# A nanobody against a Rhodococcus DUF3263 protein

The target was a DUF3263 domain-containing protein from an unclassified Rhodococcus, possibly a single domain of it. The binder was a 119-residue nanobody, numbered sequentially along its chain. All structures and binding outcomes here came from computed models of the complex, not from measurement.

Target sequence: MLLKSDRAILDFALKWLPWGGGSDEDIMVGFGLSAVQFYSRLQAFLDSGARPQDLNETNVVELYRLCNSHLAQVRRLRK

Starting design: QVKLQESGGGLVQPGGSLRLSCASSVPLSSLKAMGWYRQAPGKQRELVAGISGRDTTVYADSVKGRFTISRDDAKNTVFLQMNSLTTEDTAVYYCNALRRSGALIPQYWGQGTQVTVSS

Here is the predicted structure of the unmutated complex.
Amino acid sequence: MLLKSDRAILDFALKWLPWGGGSDEDIMVGFGLSAVQFYSRLQAFLDSGARPQDLNETNVVELYRLCNSHLAQVRRLRK
Amino acid sequence: QVKLQESGGGLVQPGGSLRLSCASSVPLSSLKAMGWYRQAPGKQRELVAGISGRDTTVYADSVKGRFTISRDDAKNTVFLQMNSLTTEDTAVYYCNALRRSGALIPQYWGQGTQVTVSS
Repeated sequence: MLLKSDRAILDFALKWLPWGGGSDEDIMVGFGLSAVQFYSRLQAFLDSGARPQDLNETNVVELYRLCNSHLAQVRRLRK
Repeated sequence: QVKLQESGGGLVQPGGSLRLSCASSVPLSSLKAMGWYRQAPGKQRELVAGISGRDTTVYADSVKGRFTISRDDAKNTVFLQMNSLTTEDTAVYYCNALRRSGALIPQYWGQGTQVTVSS
């Protein structure tokens, strides 16, 4: 079962995936989430194994790479 | 609503060039991004080139150095110059625009223009 908020997060991520992800500002405006919160939630959704019909394995791989890139960048900047 | 009209597609020999145009019904400055996608038969639609309001451009690896995206704000038009075409570039090319509407950023699509690269 796909929650409405998970659907919206997935749709946003897929839309911006070819661009390297949406901006932190657009994420905050659209979801009220920091980048960390957004990508952590997207990663948790992917980890749940849920695969809506429009989510193929190529996109899953690329979405994981997107999450890892943005979450790893945050970890590198922490002190 | 944003309406997009593509033009400039056609048949061209390998090594040739085409210039695609996409006219927007709204000022380009009101858009967060515009770009060109393409879809070949049996393949997924892929981003070919994109431009954002900061003059930031992105290109698919397969077209870097051969394709150039540009914009003319006075004409509300985005262009894709396609040089050194190969048969692998054969596809329907779609114009795409992203515009913020409140909390959402809906997408708008043109009807597509066919590009065929064939001897």

In the starting model, the nanobody's Ala33 in CDR1 and Val58 in CDR2 lay against the target's Trp19, with framework residue Leu47 on the neighboring Pro18. In CDR3, Leu98, Ile105 and Gln107 covered the target's Lys15 and Trp16. The binder's Lys32 and Arg100 formed salt bridges with the target's Asp26.

## CDR1, CDR2 and target Trp19

The first variant was Gly50Ser + Ile51Val + Gly102Pro. The binder's Gly50 and Ile51, in CDR2, had grazed the target's Trp19, and Gly102 in CDR3 had grazed its Val29. Together, the mutations were predicted to be detrimental to binding, and the starting design remained the running best. No reliable pose emerged. Replacing two glycines may have cost space or backbone freedom, but the effects could not be separated.

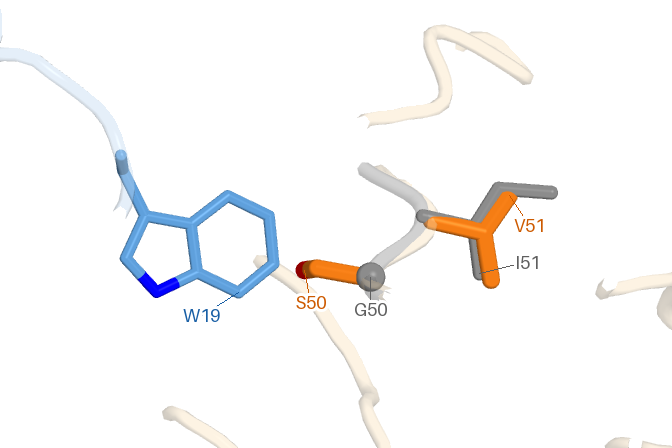
Gly50Ser + Ile51Val laid onto the earlier pose beside target Trp19, with old side chains gray, new ones orange and target residues blue. Dashes in these pictures mark polar contacts in a single prediction; the text goes by what most predictions agree on, which may be fewer bonds.

Met34Arg changed a CDR1 residue that made only slight contact with the target's Trp19. The computed outcome was strongly positive for binding, and this became the running best. Arg34 was just as marginal a contact, but the binder's Lys32 now lay against target Trp16, and framework Tyr37 hydrogen-bonded to target Trp19. The benefit was probably indirect, perhaps a change in how the surrounding residues were seated.

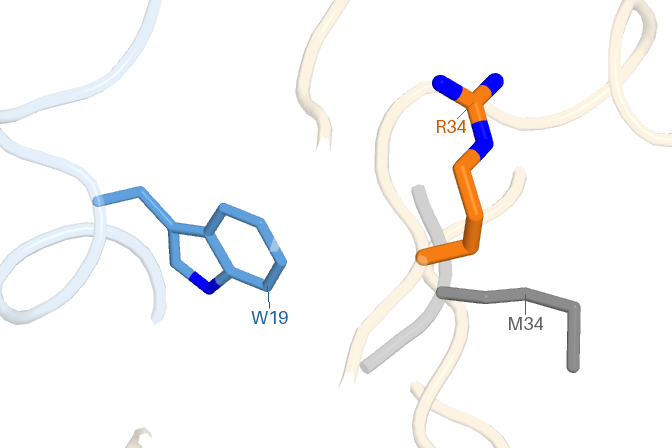
Met34Arg beside target Trp19.

## CDR3 and target Trp16

Ile105Met replaced a CDR3 residue that rested on the target's Trp16 and Asp26 and made a backbone hydrogen bond to its Lys15. Predicted binding dropped sharply, and the mutation was not kept. The model found no dependable pose. In these surroundings, flexible methionine may have anchored the loop less well than branched isoleucine.

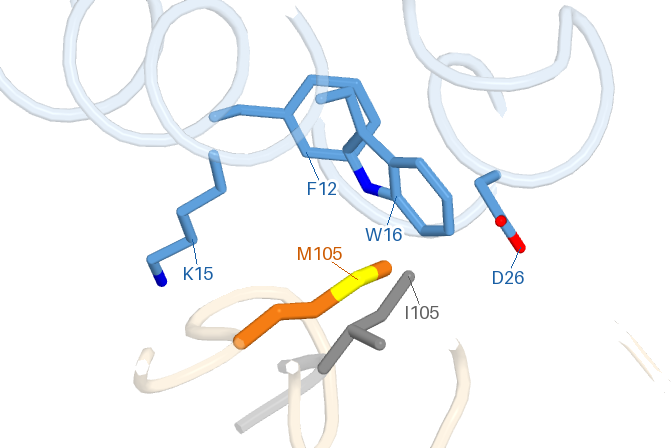
Ile105Met with target Phe12, Lys15, Trp16 and Asp26.

## CDR2 and its neighbors around target Trp19

Gly50Asn put a polar side chain where the binder's glycine had brushed target Trp19. The variant was expected to lose much of the affinity of the running best and was set aside. Its placement on the target was uncertain. As this was a lone mutation, it suggested that the position had little room or needed glycine's backbone freedom.

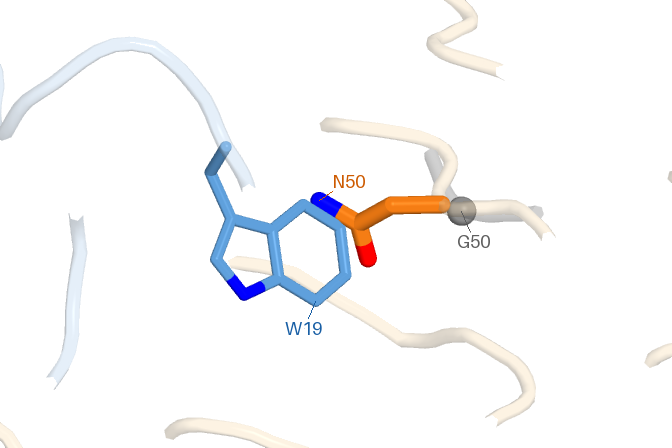
Gly50Asn laid onto the earlier pose beside target Trp19.

Next came Arg34Gln + Gly50Ile + Val58Ile + Gly102Leu. The binder's Val58 had packed against target Trp19, Arg34 and Gly50 had skimmed that residue, and Gly102 had skimmed target Val29. The set was predicted to be highly detrimental to binding and was discarded. No convincing complex formed. Crowding near Trp19 or the loss of Arg34 could each have contributed.

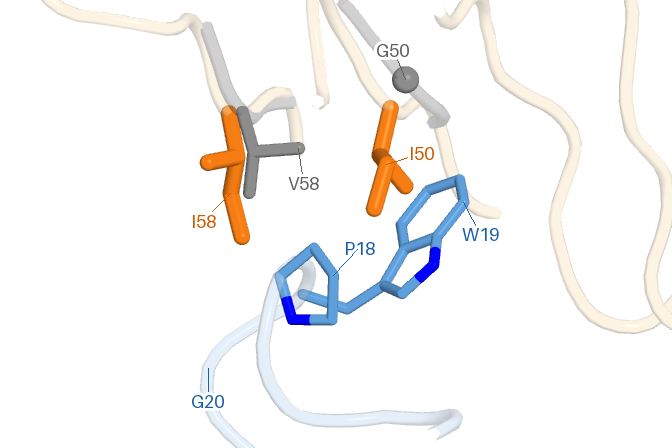
Val58Ile + Gly50Ile laid onto the earlier pose with target Pro18, Trp19 and Gly20.

Gly50Ile + Asn96Asp + Ile105Thr altered two light contacts with target Trp19, along with the CDR3 isoleucine on target Trp16 and Asp26. The computed outcome was strongly negative, leaving the running best unchanged. The binder had no clear pose. Besides filling position 50, the variant added a negative charge near an aromatic ring and gave up nonpolar surface at 105, all plausible costs.

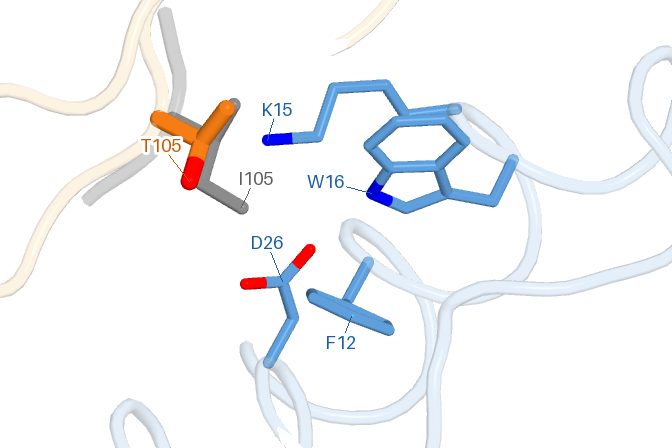
Ile105Thr laid onto the earlier pose with target Phe12, Lys15, Trp16 and Asp26.

In Gly50Glu + Ser52Ala + Gly102Ser, the two binder glycines had been at the fringes of target Trp19 and Val29 respectively, while Ser52 had lain against Trp19. Modelled binding fell steeply, and none of the mutations was retained. The model could not place the binder reliably. A large, charged residue at 50 was a likely cause, though it was not isolated.

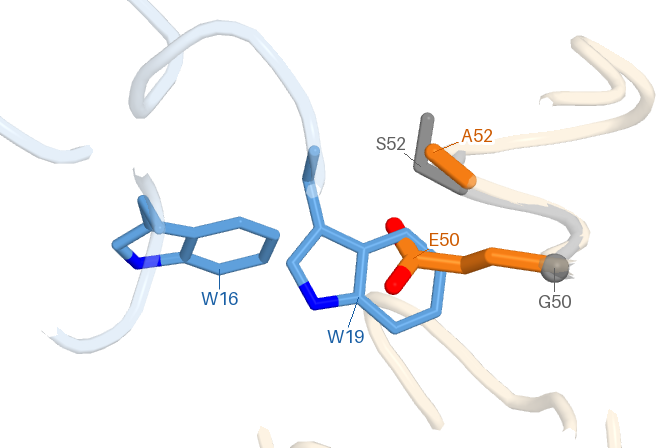
Gly50Glu + Ser52Ala laid onto the earlier pose with target Trp16 and Trp19.

Gly50Ala added only a methyl group to the binder's glycine beside target Trp19. This variant was expected to lose a great deal of affinity and was dropped. Again there was no trustworthy pose. With every replacement at 50 faring poorly, even alanine on its own, the simplest inference was that Trp19 needed the space left by a missing side chain. A backbone requirement for glycine was also possible.

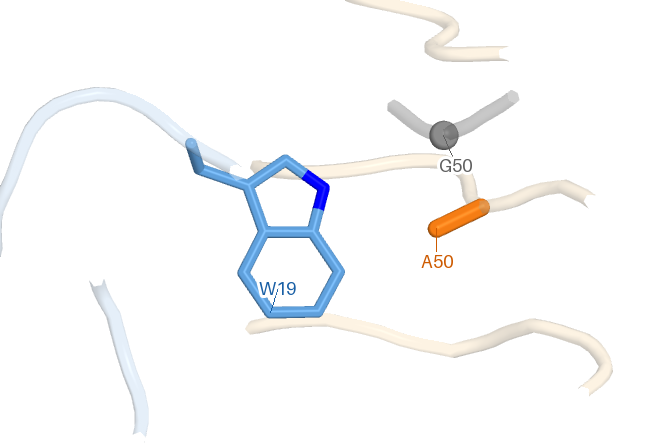
Gly50Ala beside target Trp19.

## CDR1 and the target's acidic patch

Lys32Glu + Arg34Met + Ser52Pro + Val58Lys reversed the charge of the binder's Lys32, which had paired with target Asp26 and rested on target Trp16. Of the others, Ser52 and Val58 had lain against target Trp19, and Arg34 had grazed it. The combination was predicted to be very detrimental to binding and was not carried forward. No credible pose was found. Glu32 would be expected to repel Asp26, though losing Arg34 or placing proline in CDR2 may also have mattered.

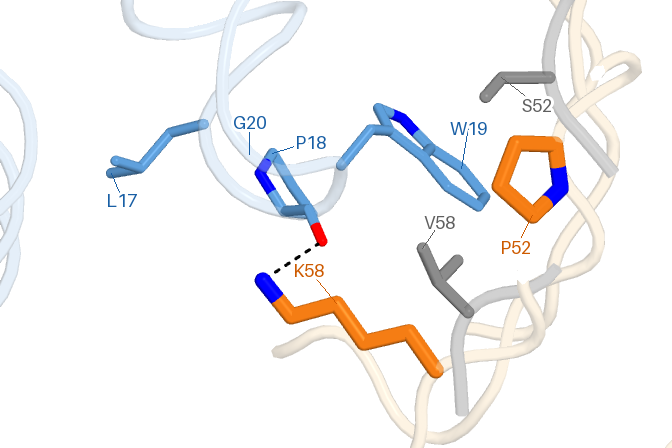
Val58Lys + Ser52Pro with target Leu17, Pro18, Trp19 and Gly20.

Lys32Arg + Ser52Lys + Pro106Glu changed the same lysine, the serine on target Trp19, and a CDR3 proline with no consistent target contact. The computed outcome was positive for binding, and the variant became the running best. Arg32 stayed on target Trp16 and formed salt bridges with both Glu25 and Asp26. Lys52 lay against both target tryptophans and hydrogen-bonded to the backbone of Trp19 and Gly21. Glu106 made no steady contact, while the binder's Ile105 gained packing on target Phe12 and Lys15 and lost it on Asp26. Lysine seemed well suited to 52, since its chain can rest on aromatic rings while its amine reaches backbone carbonyls, but the credit belonged to the set.

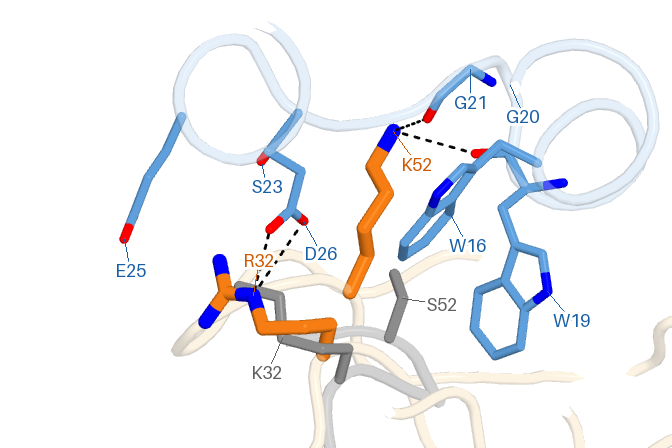
Lys32Arg + Ser52Lys with target Trp16, Trp19, Gly20, Gly21, Ser23, Glu25 and Asp26.

Arg32Ser + Arg34Asp + Gly35Asp replaced the binder's link to target Glu25, Asp26 and Trp16, plus two CDR1 residues at the edge of target Trp19. Predicted binding dropped heavily, and the running best stood. The nanobody took a different pose, with Asp35 forming a salt bridge to target Arg65, Asp34 grazing that arginine, and Ser32 near target Glu57 and Val61. Turning CDR1 from basic to acidic probably made it a poor match for the original site.

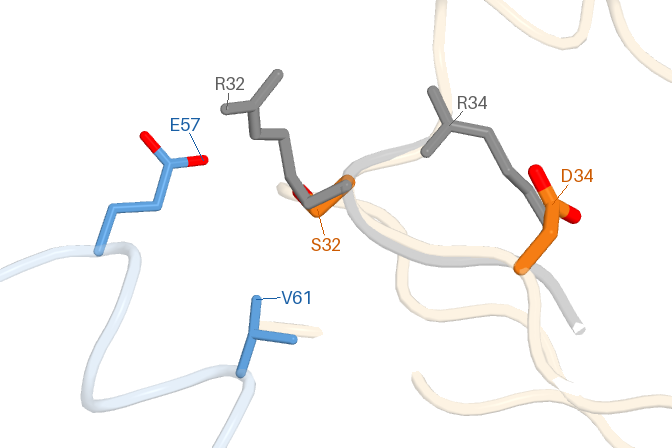
Arg32Ser + Arg34Asp, with the old binder laid onto the new pose, near target Glu57 and Val61.

## Packing around target Phe12, Trp16 and Trp19

Arg32Lys + Val58Lys + Ala103Val + Ile105Met again changed the arginine paired with target Glu25 and Asp26. The binder's Val58 by now only grazed target Trp19, Ala103 had no lasting contact, and Ile105 sat on target Phe12 and Lys15. The variant was expected to gain affinity and became the running best. Lys32 kept the salt bridge to target Asp26 but not to Glu25, Lys58 packed on Trp19, and Val103 lightly touched Val29 and Gly30. Met105 spanned target Phe12, Trp16 and Asp26 and kept the backbone hydrogen bond to Lys15. Broader packing may explain the gain. Since Ile105Met alone had fared badly in an earlier background, methionine's fit apparently depended on the residues around it.

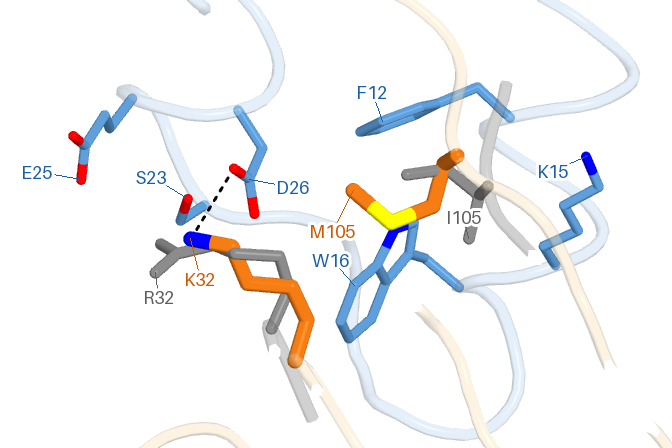
Ile105Met + Arg32Lys with target Phe12, Lys15, Trp16, Ser23, Glu25 and Asp26.

Ala33Ile enlarged a CDR1 residue nestled against target Trp16 and Trp19. It was predicted to be strongly detrimental to binding and was not kept. Ile33 still touched both rings, and the binder's Lys58 and Arg100 gained hydrogen bonds to the backbone of target Pro18 and Asp26 respectively. However, framework residues Tyr37 and Leu47 came off Pro18, and Tyr37 lost its hydrogen bond to Trp19. The extra bulk seemed to lever the framework away, at a cost the new bonds did not repay.

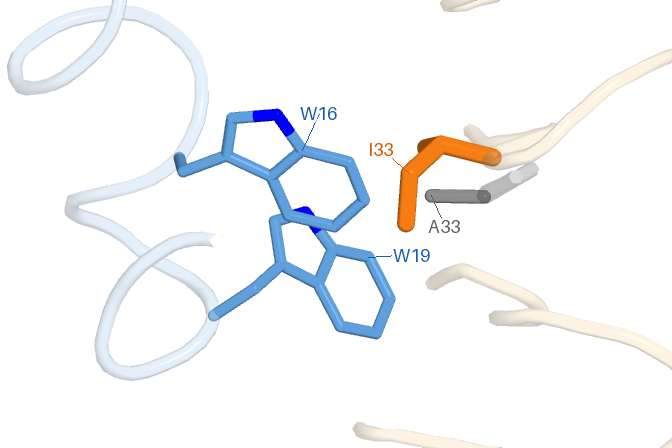
Ala33Ile with target Trp16 and Trp19.

Gly35Trp + Lys52Ile + Val103Thr + Met105Gln reached across all three CDRs. Gly35 had brushed target Trp19, Lys52 had engaged both tryptophans and the nearby backbone, Val103 had skimmed target Val29 and Gly30, and Met105 had covered Phe12, Trp16 and Asp26. The computed outcome was strongly negative, and the set was discarded. No well-defined pose remained. Bulk at 35, the missing amine at 52 and greater polarity at 105 were all possible causes.

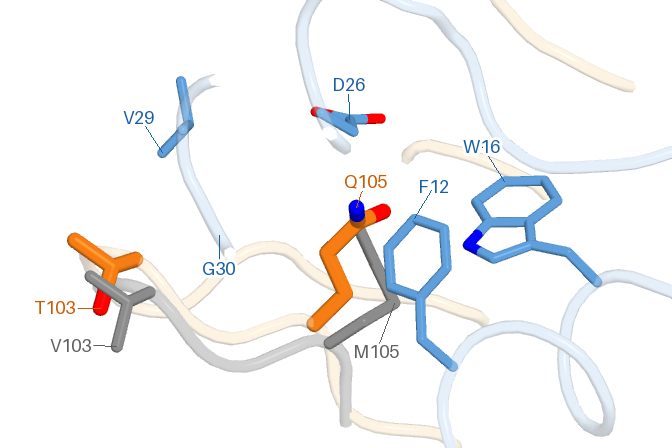
Met105Gln + Val103Thr laid onto the earlier pose with target Phe12, Trp16, Asp26, Val29 and Gly30.

Met105Trp placed a large aromatic ring where the binder's methionine had lain on target Phe12, Trp16 and Asp26. Modelled binding fell sharply, so methionine stayed. Trp105 contacted all of these and also packed on target Lys15, but the backbone hydrogen bond to Lys15 was gone. The rigid ring probably pushed the CDR3 backbone out of position.

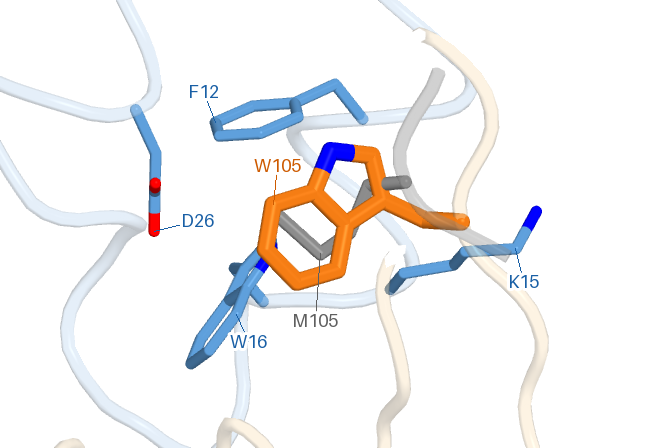
Met105Trp with target Phe12, Lys15, Trp16 and Asp26.

Ala33Gly + Lys52Arg + Leu98Tyr changed the binder's Ala33 and Lys52, both against target Trp16 and Trp19, and its Leu98, against target Lys15 and Trp16. The variant was expected to lose much of its affinity and was set aside. The model did not settle on a pose. Resizing several neighbors of Trp16 at once may have spoiled a close fit.

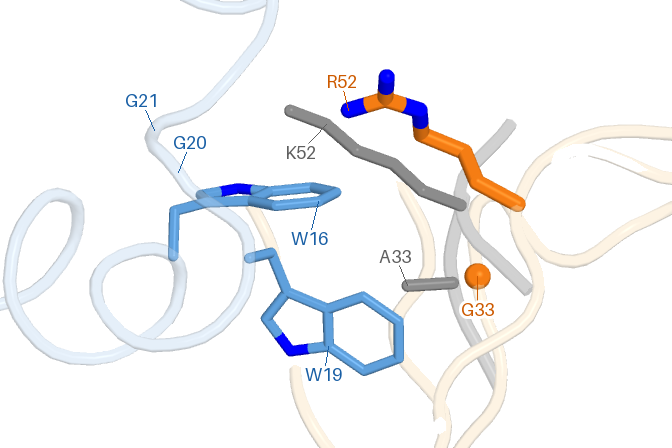
Lys52Arg + Ala33Gly laid onto the earlier pose with target Trp16, Trp19, Gly20 and Gly21.

Lys32Phe + Arg34Gln + Ile51Leu replaced the lysine on target Trp16 and Asp26 and two residues in slight contact with target Trp19. The mutations were predicted to be highly detrimental to binding, and the running best was unchanged. The binder's position was uncertain. Phenylalanine cannot form the salt bridge to Asp26, although the loss of Arg34 could have mattered as much.

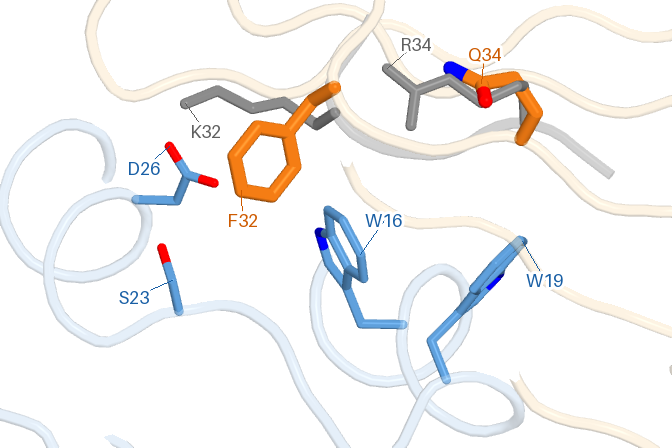
Lys32Phe + Arg34Gln laid onto the earlier pose with target Trp16, Trp19, Ser23 and Asp26.

## The resulting design

The best design overall was the Arg32Lys + Val58Lys + Ala103Val + Ile105Met variant. Relative to the start, it carried Met34Arg + Ser52Lys + Val58Lys + Ala103Val + Ile105Met + Pro106Glu. It was predicted to bind far better than the starting design, and its interface was modelled with confidence.

Final design: QVKLQESGGGLVQPGGSLRLSCASSVPLSSLKARGWYRQAPGKQRELVAGIKGRDTTKYADSVKGRFTISRDDAKNTVFLQMNSLTTEDTAVYYCNALRRSGVLMEQYWGQGTQVTVSS

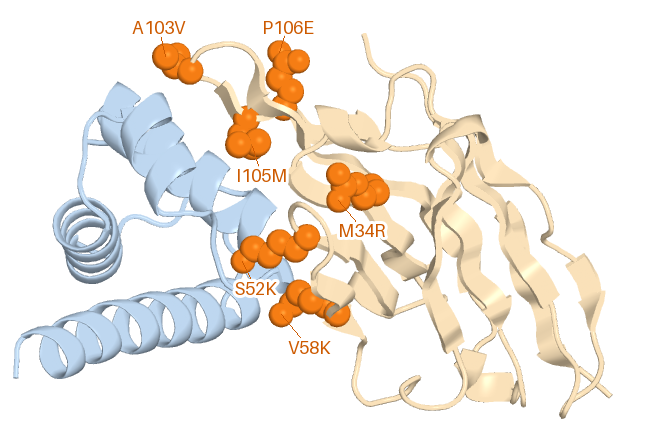
The whole final complex, with the target pale blue, the binder pale orange and side chains that differ from the start as orange spheres.

## What the target wants from a binder

The predictions favored a close fit around the target's Trp16 and Trp19. On the binder, this meant glycine at 50 and alanine at 33, with framework Tyr37 and Leu47 seated on target Pro18 and Trp19. Lysines at 52 and 58 packed on Trp19, the former also bonding to the target backbone, though both entered the design alongside other mutations. Arg34 gave the one large predicted gain traceable to a single mutation, despite making little contact itself.

The target's Asp26 was best met by positive charge, from lysine or arginine at binder position 32 and from Arg100. In CDR3, Leu98 and Gln107 covered target Lys15. Position 105 favored a medium-sized nonpolar side chain that preserved the backbone hydrogen bond to Lys15: isoleucine, or methionine in a suitable background.

The predictions argued against any side chain at 50, added bulk at 33 and tryptophan at 105. Less directly, they argued against acidic residues in CDR1 or losing the positive charge at 32. Extra contacts were not favored when they came at the expense of the framework's seat on the target or the CDR3 backbone hydrogen bond.